Engineer: The target is a YkgJ family cysteine cluster protein from Geobacteraceae, or possibly one domain of it.

Target sequence: MEWEREWVKAVAAVDAVFQALPQEKAHRLHELSRAMVALKERMQRLVEQVEAAESCAGCGGACCVCGKYHFSAADLLAYRATGEPLFSPRFDNGLCPYLGEPGCLIPPGYRPFNCITFNCELIEDRLAHSDVSRFYLMERELKGLYAEIRSLFPGGAMDGPLLRHAVPAP

Starting minibinder, 84 residues: MDDDEDRRKEKKRYFARLQIIYAMREFAEILAKAMLEEIEEKRDDDDDDEEAEEAIEIVLEFYQEVMSILDKLQNEVEDEFFSQ

This is the structural model for those sequences.
């Protein structure tokens, strides 16, 4: 219950910031968000040539246990700037709240930085050297896009995880 | 190339440190919840329970202090990684 309430509060807070953006910043956010989505989709396509989705399905998402803290305010801003419908997280399974029945609820272009850039050694060891190099170049470009989105909001207001902590209740 | 190996090491360091922080967040939440549940189990309904309310405040205050320290540490880890 606590995390569902925190999610609703956090989304509302980011929505308020998004709706208050000056026109110039809103245009820039839209441009950066579109670039970010496209880049993440390219990064995902690169690793899919070695069947990354099948490998993750086989392990049951073991590395996703800590995913709750990966989804950032910037990731939510990308949803709002591009009009993608936001998912509903699940806090009742002891795993990542963004993991659903068929797999991750987050489309590749909207996945958090940590999620789209993490490749376990099984995946990375199977990629050609040139593809690994290309992936890391795209990762550096992605860092830059996140930095630009963050710079639109003074004082680091949109830095870090969307969900930080819930107030515990008995 | 050698730059790719350095980036791989940096990313492993970043993820390992984040995983430790995340584990600390989850453990702090579990402990705080358990302590609050114990206070509620011992709550007596023949008083206005000022003692229980004080105990709850102590737990929640320190939990928030711990989470604030973890927030600061996580910001440092993320700032280091994204400045590269």
């Amino acid at each position: 219950m606590e995390w569902e309430r925190e999610w609703v509060k956090a989304v509302a807070a980011v929505d308020a910031v998004f709706q208050a953006l000056p026109q110039e910043k809103a245009h820039r956010l839209h441009e950066l968000s579109r670039a970010m989505v496209a880049l993440k989709e390219r990064m995902q396509r690169l690793v899919e040539q070695v069947e990354a989705a099948e490998s993750c399905a086989g392990c049951g998402g073991a590395c996703c246990v800590c995913g709750k803290y990966h989804f950032s305010a910037a990731d939510l801003l990308a949803y709002r700037a591009t009009g993608e419908p936001l998912f509903s997280p699940r806090f009742d399974n002891g795993l990542c709240p963004y993991l659903g029945e068929p797999g991750c609820l987050i489309p590749p272009g909207y996945r958090p930085f940590n999620c789209i850039t993490f490749n376990c050694e099984l995946i990375e060891d199977r990629l050609a050297h040139s593809d690994v190099s290309r992936f890391y170049l795209m990762e550096r470009e992605l860092k830059g896009l996140y930095a630009e989105i963050r710079s639109l909001f003074p004082g680091g207001a949109m830095d870090g995880p969307l969900l930080r902590h819930a107030v515990p209740a008995p | 190339m050698d730059d790719d190996e350095d980036r791989r090491k940096e990313k492993k360091r970043y993820f390992a440190r984040l995983q430790i922080i995340y584990a600390m967040r989850e453990f702090a939440e579990i402990l705080a919840k358990a302590m609050l549940e114990e206070i509620e189990e011992k709550r007596d309904d023949d008083d206005d329970d000022e003692e229980a309310e004080e105990a709850i405040e102590i737990v929640l205050e320190f939990y928030q202090e711990v989470m604030s320290i973890l927030d600061k540490l996580q910001n440092e880890v993320e700032d280091e990684f994204f400045s590269q």

Where does the binder sit?

Analyst: Its two helices lie across a long site that includes the target's W3, the region around Y69, helical surfaces near F113 and Y136, and a proline-rich tail ending at P170. All structures and binding outcomes here are computed predictions, untested by experiment.

Engineer: The starting design is our reference, and all mutations are in the binder. What do L18M, E26R and E29K do together?

Analyst: In the first helix, L18 grazes target N114, E26 pairs with target K68 and hydrogen-bonds to Y69, and E29 hydrogen-bonds to target W3. The variant is predicted to bind more weakly. It has no reliable pose, so repulsion between R26 and target K68 is only a possibility.

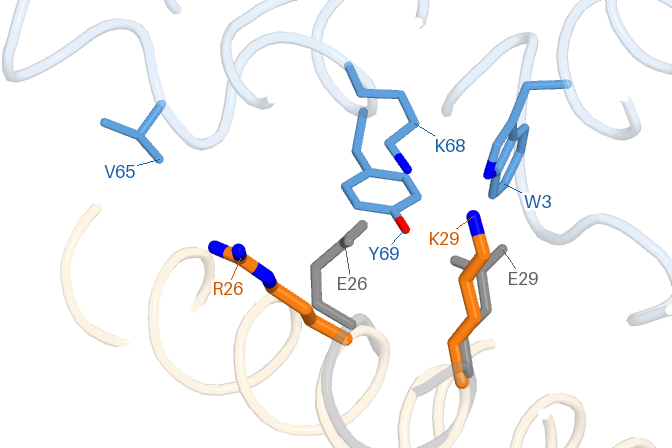
E29K and E26R are overlaid on the earlier pose near target W3, K68 and Y69, with old side chains gray, new ones orange and target residues blue. These views use one predicted model apiece and draw its polar contacts as dashes; the text counts only contacts that most of the models share.

Engineer: What about E40M?

Analyst: E40 rests against target P170. Predicted binding is essentially unchanged, so the reference stays. Methionine touches the same proline, suggesting that this contact needs no charge.

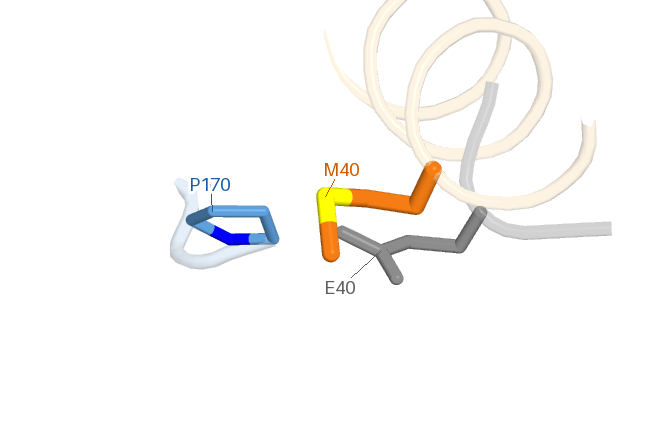
E40M is shown beside target P170.

Engineer: And R7L?

Analyst: R7 lies against target Y136, near the like charge of target R140. The variant is predicted to bind about as well as the reference. Leucine contacts target E139 and R140, but binder K12 loses its salt bridge to target E121, perhaps offsetting any relief from repulsion.

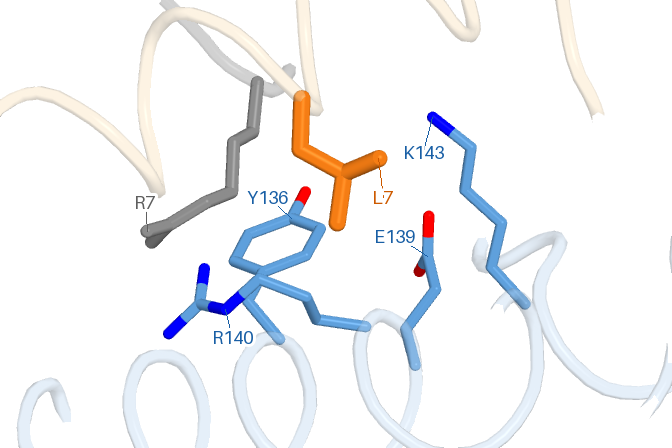
R7L is shown with target Y136, E139, R140 and K143.

Engineer: How does R8A with Y22H fare?

Analyst: R8 forms salt bridges with target E124 and D125. Y22 nestles against target C66, Y69 and H70, hydrogen-bonding to the last. Predicted binding holds level. Histidine keeps the tyrosine's contacts, while alanine loses the bridges. Binder K11 picks up target E124, which may compensate.

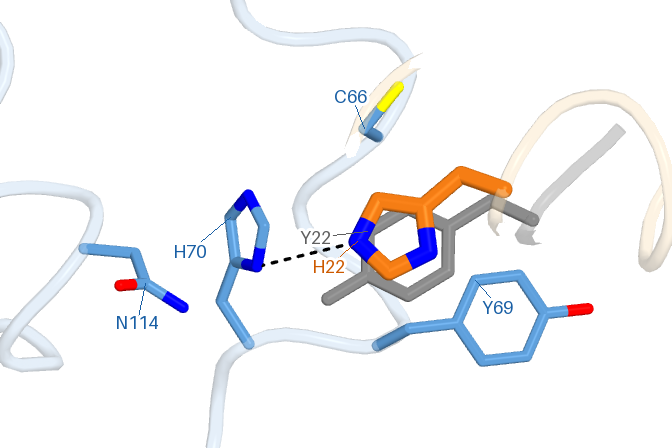
Y22H is shown among target C66, Y69, H70 and N114.

Engineer: What happens with L60I, in the second helix?

Analyst: L60 leans on target P168. No real change in binding is predicted. Isoleucine only brushes target V167 and P168, so looser packing seems tolerable here.

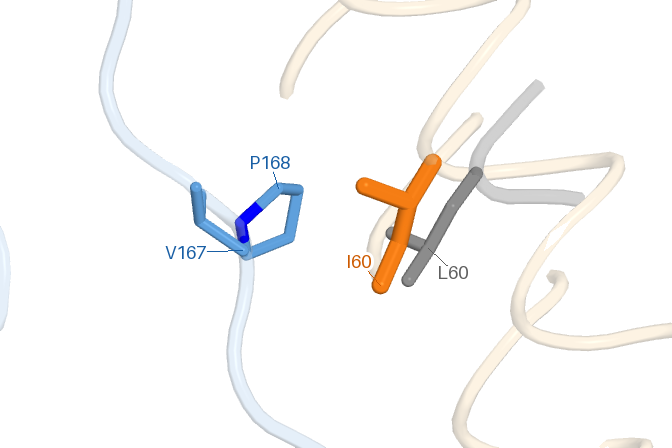
L60I is shown beside target V167 and P168.

Engineer: And R7M?

Analyst: This again replaces the arginine beside target Y136 and R140. Predicted binding stays much the same. Methionine reaches target E139 and K143. Elsewhere, binder E78 gains a salt bridge while K12 and K33 lose theirs, possibly an even trade.

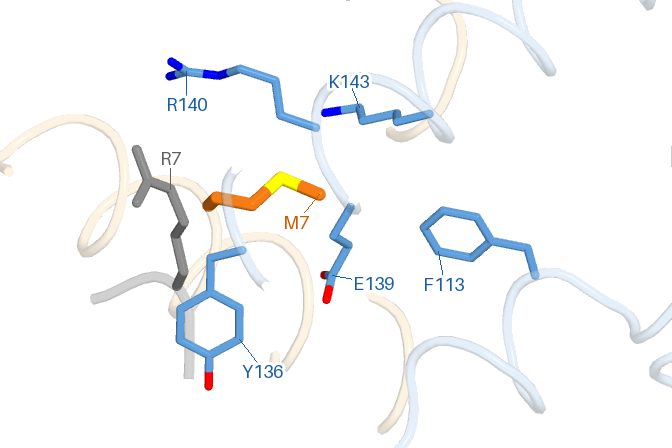
R7M is shown with target Y136, E139, R140 and K143.

Engineer: What comes of D4G, L18V and E26P?

Analyst: D4 hydrogen-bonds to target S133 and touches Y136, L18 skims target N114, and E26 engages target K68 and Y69. The combination is predicted to impair binding. No dependable pose emerges. Glycine and proline could destabilize the helix as well as remove contacts, but no single mutation can be blamed.

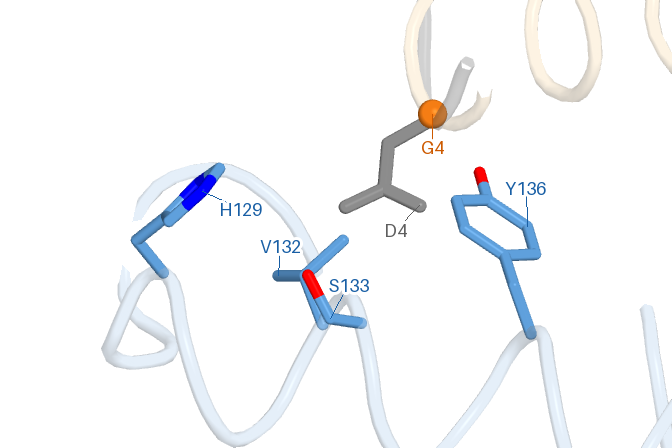
D4G is overlaid on the earlier pose near target H129, S133 and Y136.

Engineer: How about K11H, Y22W and L60M?

Analyst: K11 bonds to the backbone of target T117 and pairs with E139. Y22 meets target C66, Y69 and H70, and L60 meets target P168. Predicted binding is comparable to the reference, though the pose is too uncertain to explain why. The starting design remains the reference.

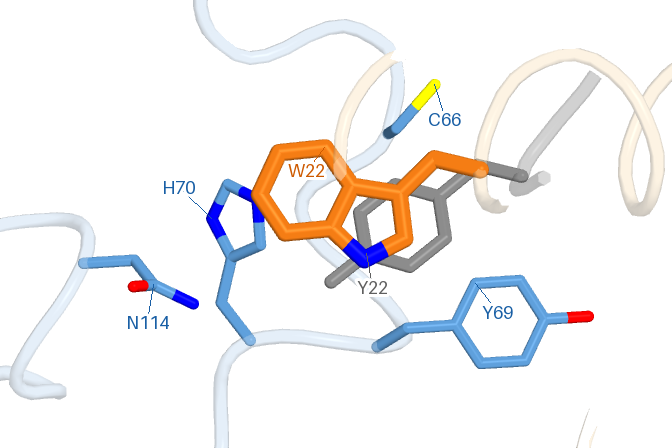
Y22W is shown with target C66, Y69, H70 and N114.

Engineer: What does F82L do?

Analyst: F82, near the binder's end, sits against target F113 and K143. This variant is predicted to bind more tightly and becomes the reference. Leucine keeps both partners, and binder D71 now packs against target R164. The smaller side chain may fit more comfortably, though the contacts don't establish that.

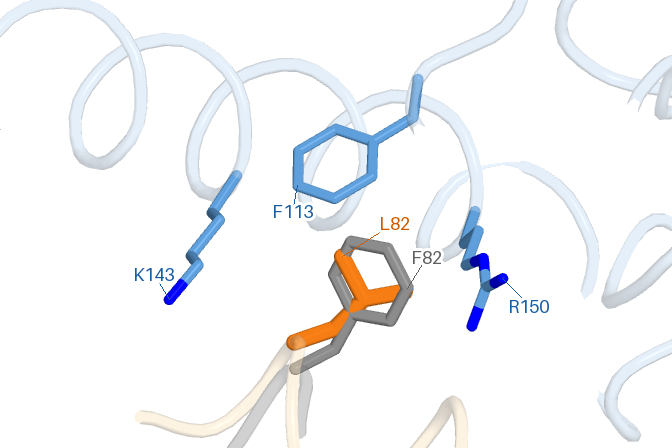
F82L is shown with target F113, K143 and R150.

Engineer: On that background, what about F15W and M67D?

Analyst: F15 lies on target N114 and F118, while M67 has no consistent partner in this reference. The pair is predicted to impair binding. Tryptophan adds target H70, aspartate scarcely reaches target R164, and binder D71 loses its packing there. The larger ring or the new charge could be responsible.

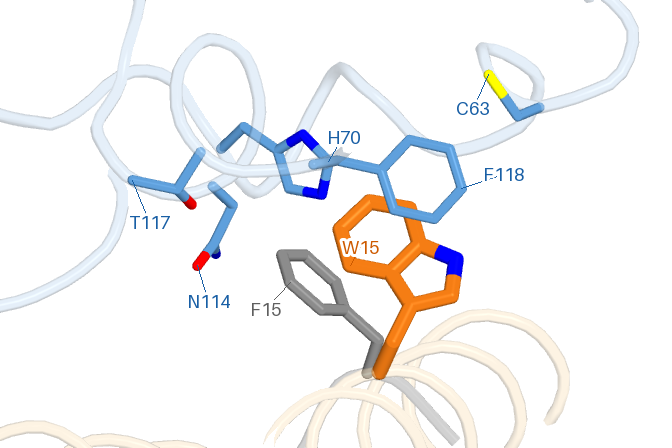
F15W is shown with target H70, N114, T117 and F118.

Engineer: And F15Y, L18V and K33M?

Analyst: F15 has those same partners, while L18 and K33 make only glancing contact with target N114 and E2, respectively. The variant is predicted to bind more weakly. Y15 and V18 keep the old contacts, and M33 touches target M1. That leaves the decline unexplained, although accommodating the tyrosine hydroxyl might carry a cost.

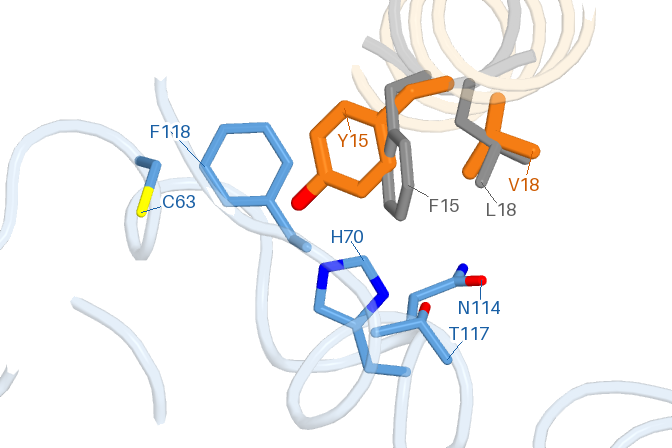
F15Y and L18V are shown near target H70, N114 and F118.

Engineer: What happens with Y22F and Q64L?

Analyst: Y22 packs against target C66, Y69 and H70, with a hydrogen bond to H70, and Q64 lacks a steady contact. Together the mutations are predicted to improve binding, and both enter the reference. Phenylalanine keeps the packing without the bond, leucine reaches target H165, and binder Q74 bonds to the backbone of target Y69. The hydroxyl appears dispensable and added nonpolar contact may help, but the credit can't be divided.

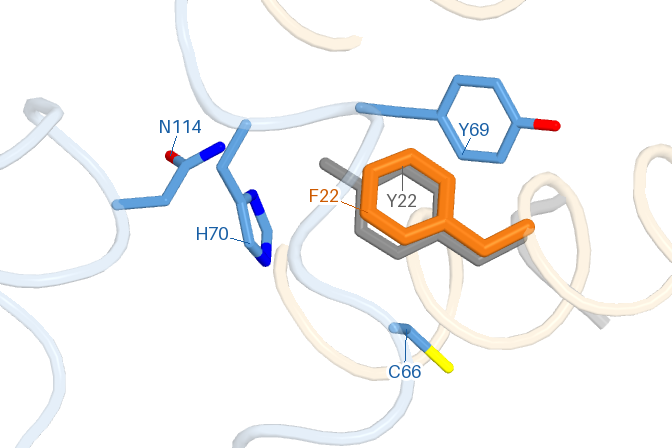
Y22F is shown among target C66, Y69, H70 and N114.

Engineer: How do M67R and Q74W compare with that?

Analyst: M67 now touches target H165, and Q74 touches target P161 besides making that backbone bond. This variant is predicted to bind more weakly. Arginine only grazes target W3 and V167. Tryptophan contacts target Y69, H70 and P161 without the bond. Binder F22 loses target H70, and binder R25 and E29 lose hydrogen bonds, suggesting that the bulkier residues disturb their neighbours.

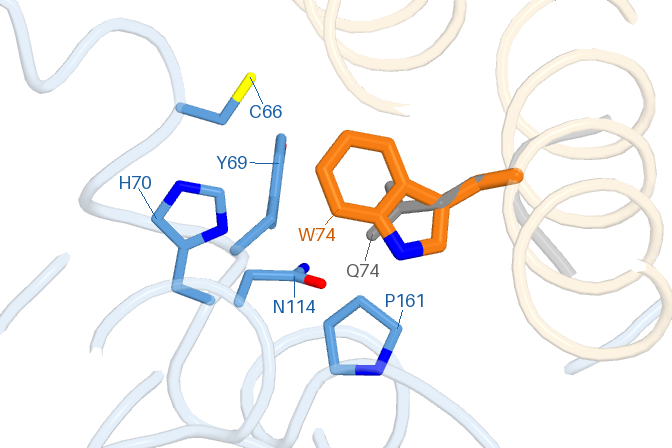
Q74W is shown with target Y69, H70 and P161.

Engineer: What about R7Q, E29Y and L36I?

Analyst: R7 lies on target Y136 near R140, E29 hydrogen-bonds to target W3, and L36 touches target P168. The set is predicted to improve binding, making it the reference. Q7 keeps target Y136 without the like charge. Y29 spans target W3, A166 and P168 and hydrogen-bonds to E2, while I36 contacts target P168 and P170. Broader packing is a plausible cause, especially since removing R7 alone made little difference.

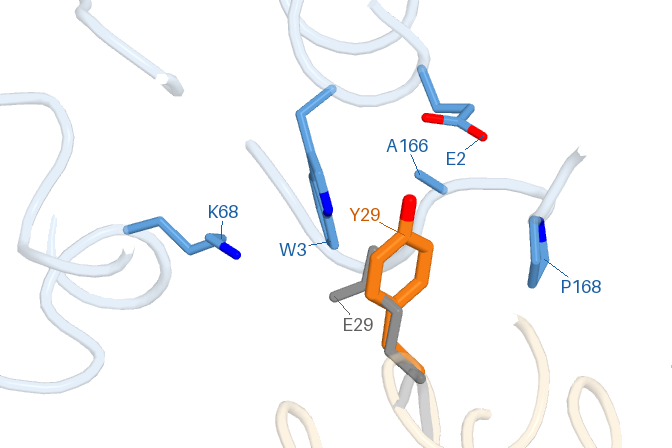
E29Y is shown with target E2, W3, A166 and P168.

Engineer: And D71N with N75I?

Analyst: D71 barely reaches target R164 here, and N75 skims target G160 and R164. The variant is predicted to bind more tightly, and both mutations are kept. N71 settles against target R164, I75 covers target D159 and G160, and binder Q74 regains its bond to the target Y69 backbone, lost in the previous step. Closer packing along the tail may explain the gain.

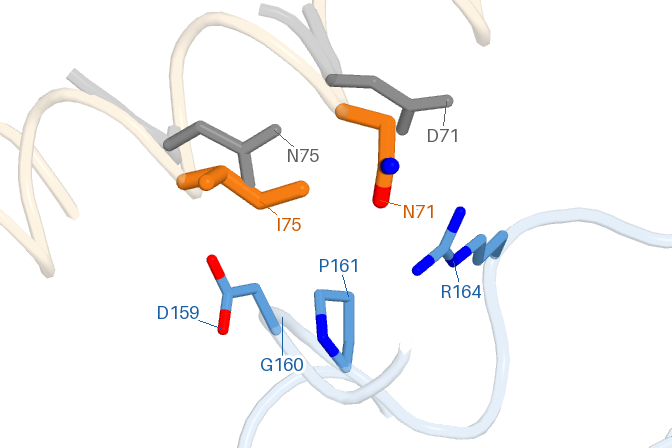
N75I and D71N are shown with target D159, G160, P161 and R164.

Engineer: Which design is best overall?

Analyst: That last variant, carrying R7Q, Y22F, E29Y, L36I, Q64L, D71N, N75I and F82L. It is predicted to bind far more tightly than the start, with a confidently modelled interface.

Final sequence: MDDDEDQRKEKKRYFARLQIIFAMREFAYILAKAMIEEIEEKRDDDDDDEEAEEAIEIVLEFYLEVMSILNKLQIEVEDEFLSQ

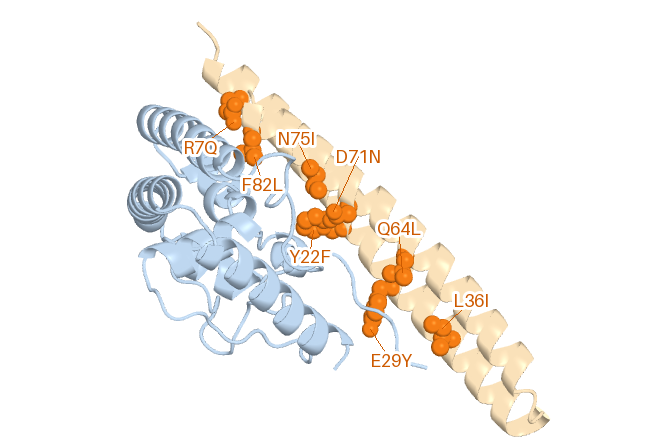
The final complex is shown with the target pale blue, the binder pale orange and side chains that differ from the start as orange spheres.

Engineer: So what does this target want from a binder?

Analyst: The predictions favor aromatic rings along the first helix: F15 on target N114 and F118, F22 on target C66, Y69 and H70, and Y29 between target W3 and P168. They favor mostly nonpolar coverage of the target's tail by binder I36, L60, L64, M67 and I75, with neutral N71 beside target R164. Leucine at 82, against target F113 and K143, is the only gain isolated to one mutation.

Polar anchors persist around that packing: binder K11 with target E139, E26 with target K68, and Q74 with the target Y69 backbone. Binder positions 7, 40 and 60 tolerate the substitutions tried.

The predictions disfavor variants with larger rings at 15, charge at 67, tryptophan at 74, or arginine or proline at 26. Every variant that changed L18 also fared worse. Each of those changes came with others, so they are cautions rather than isolated effects.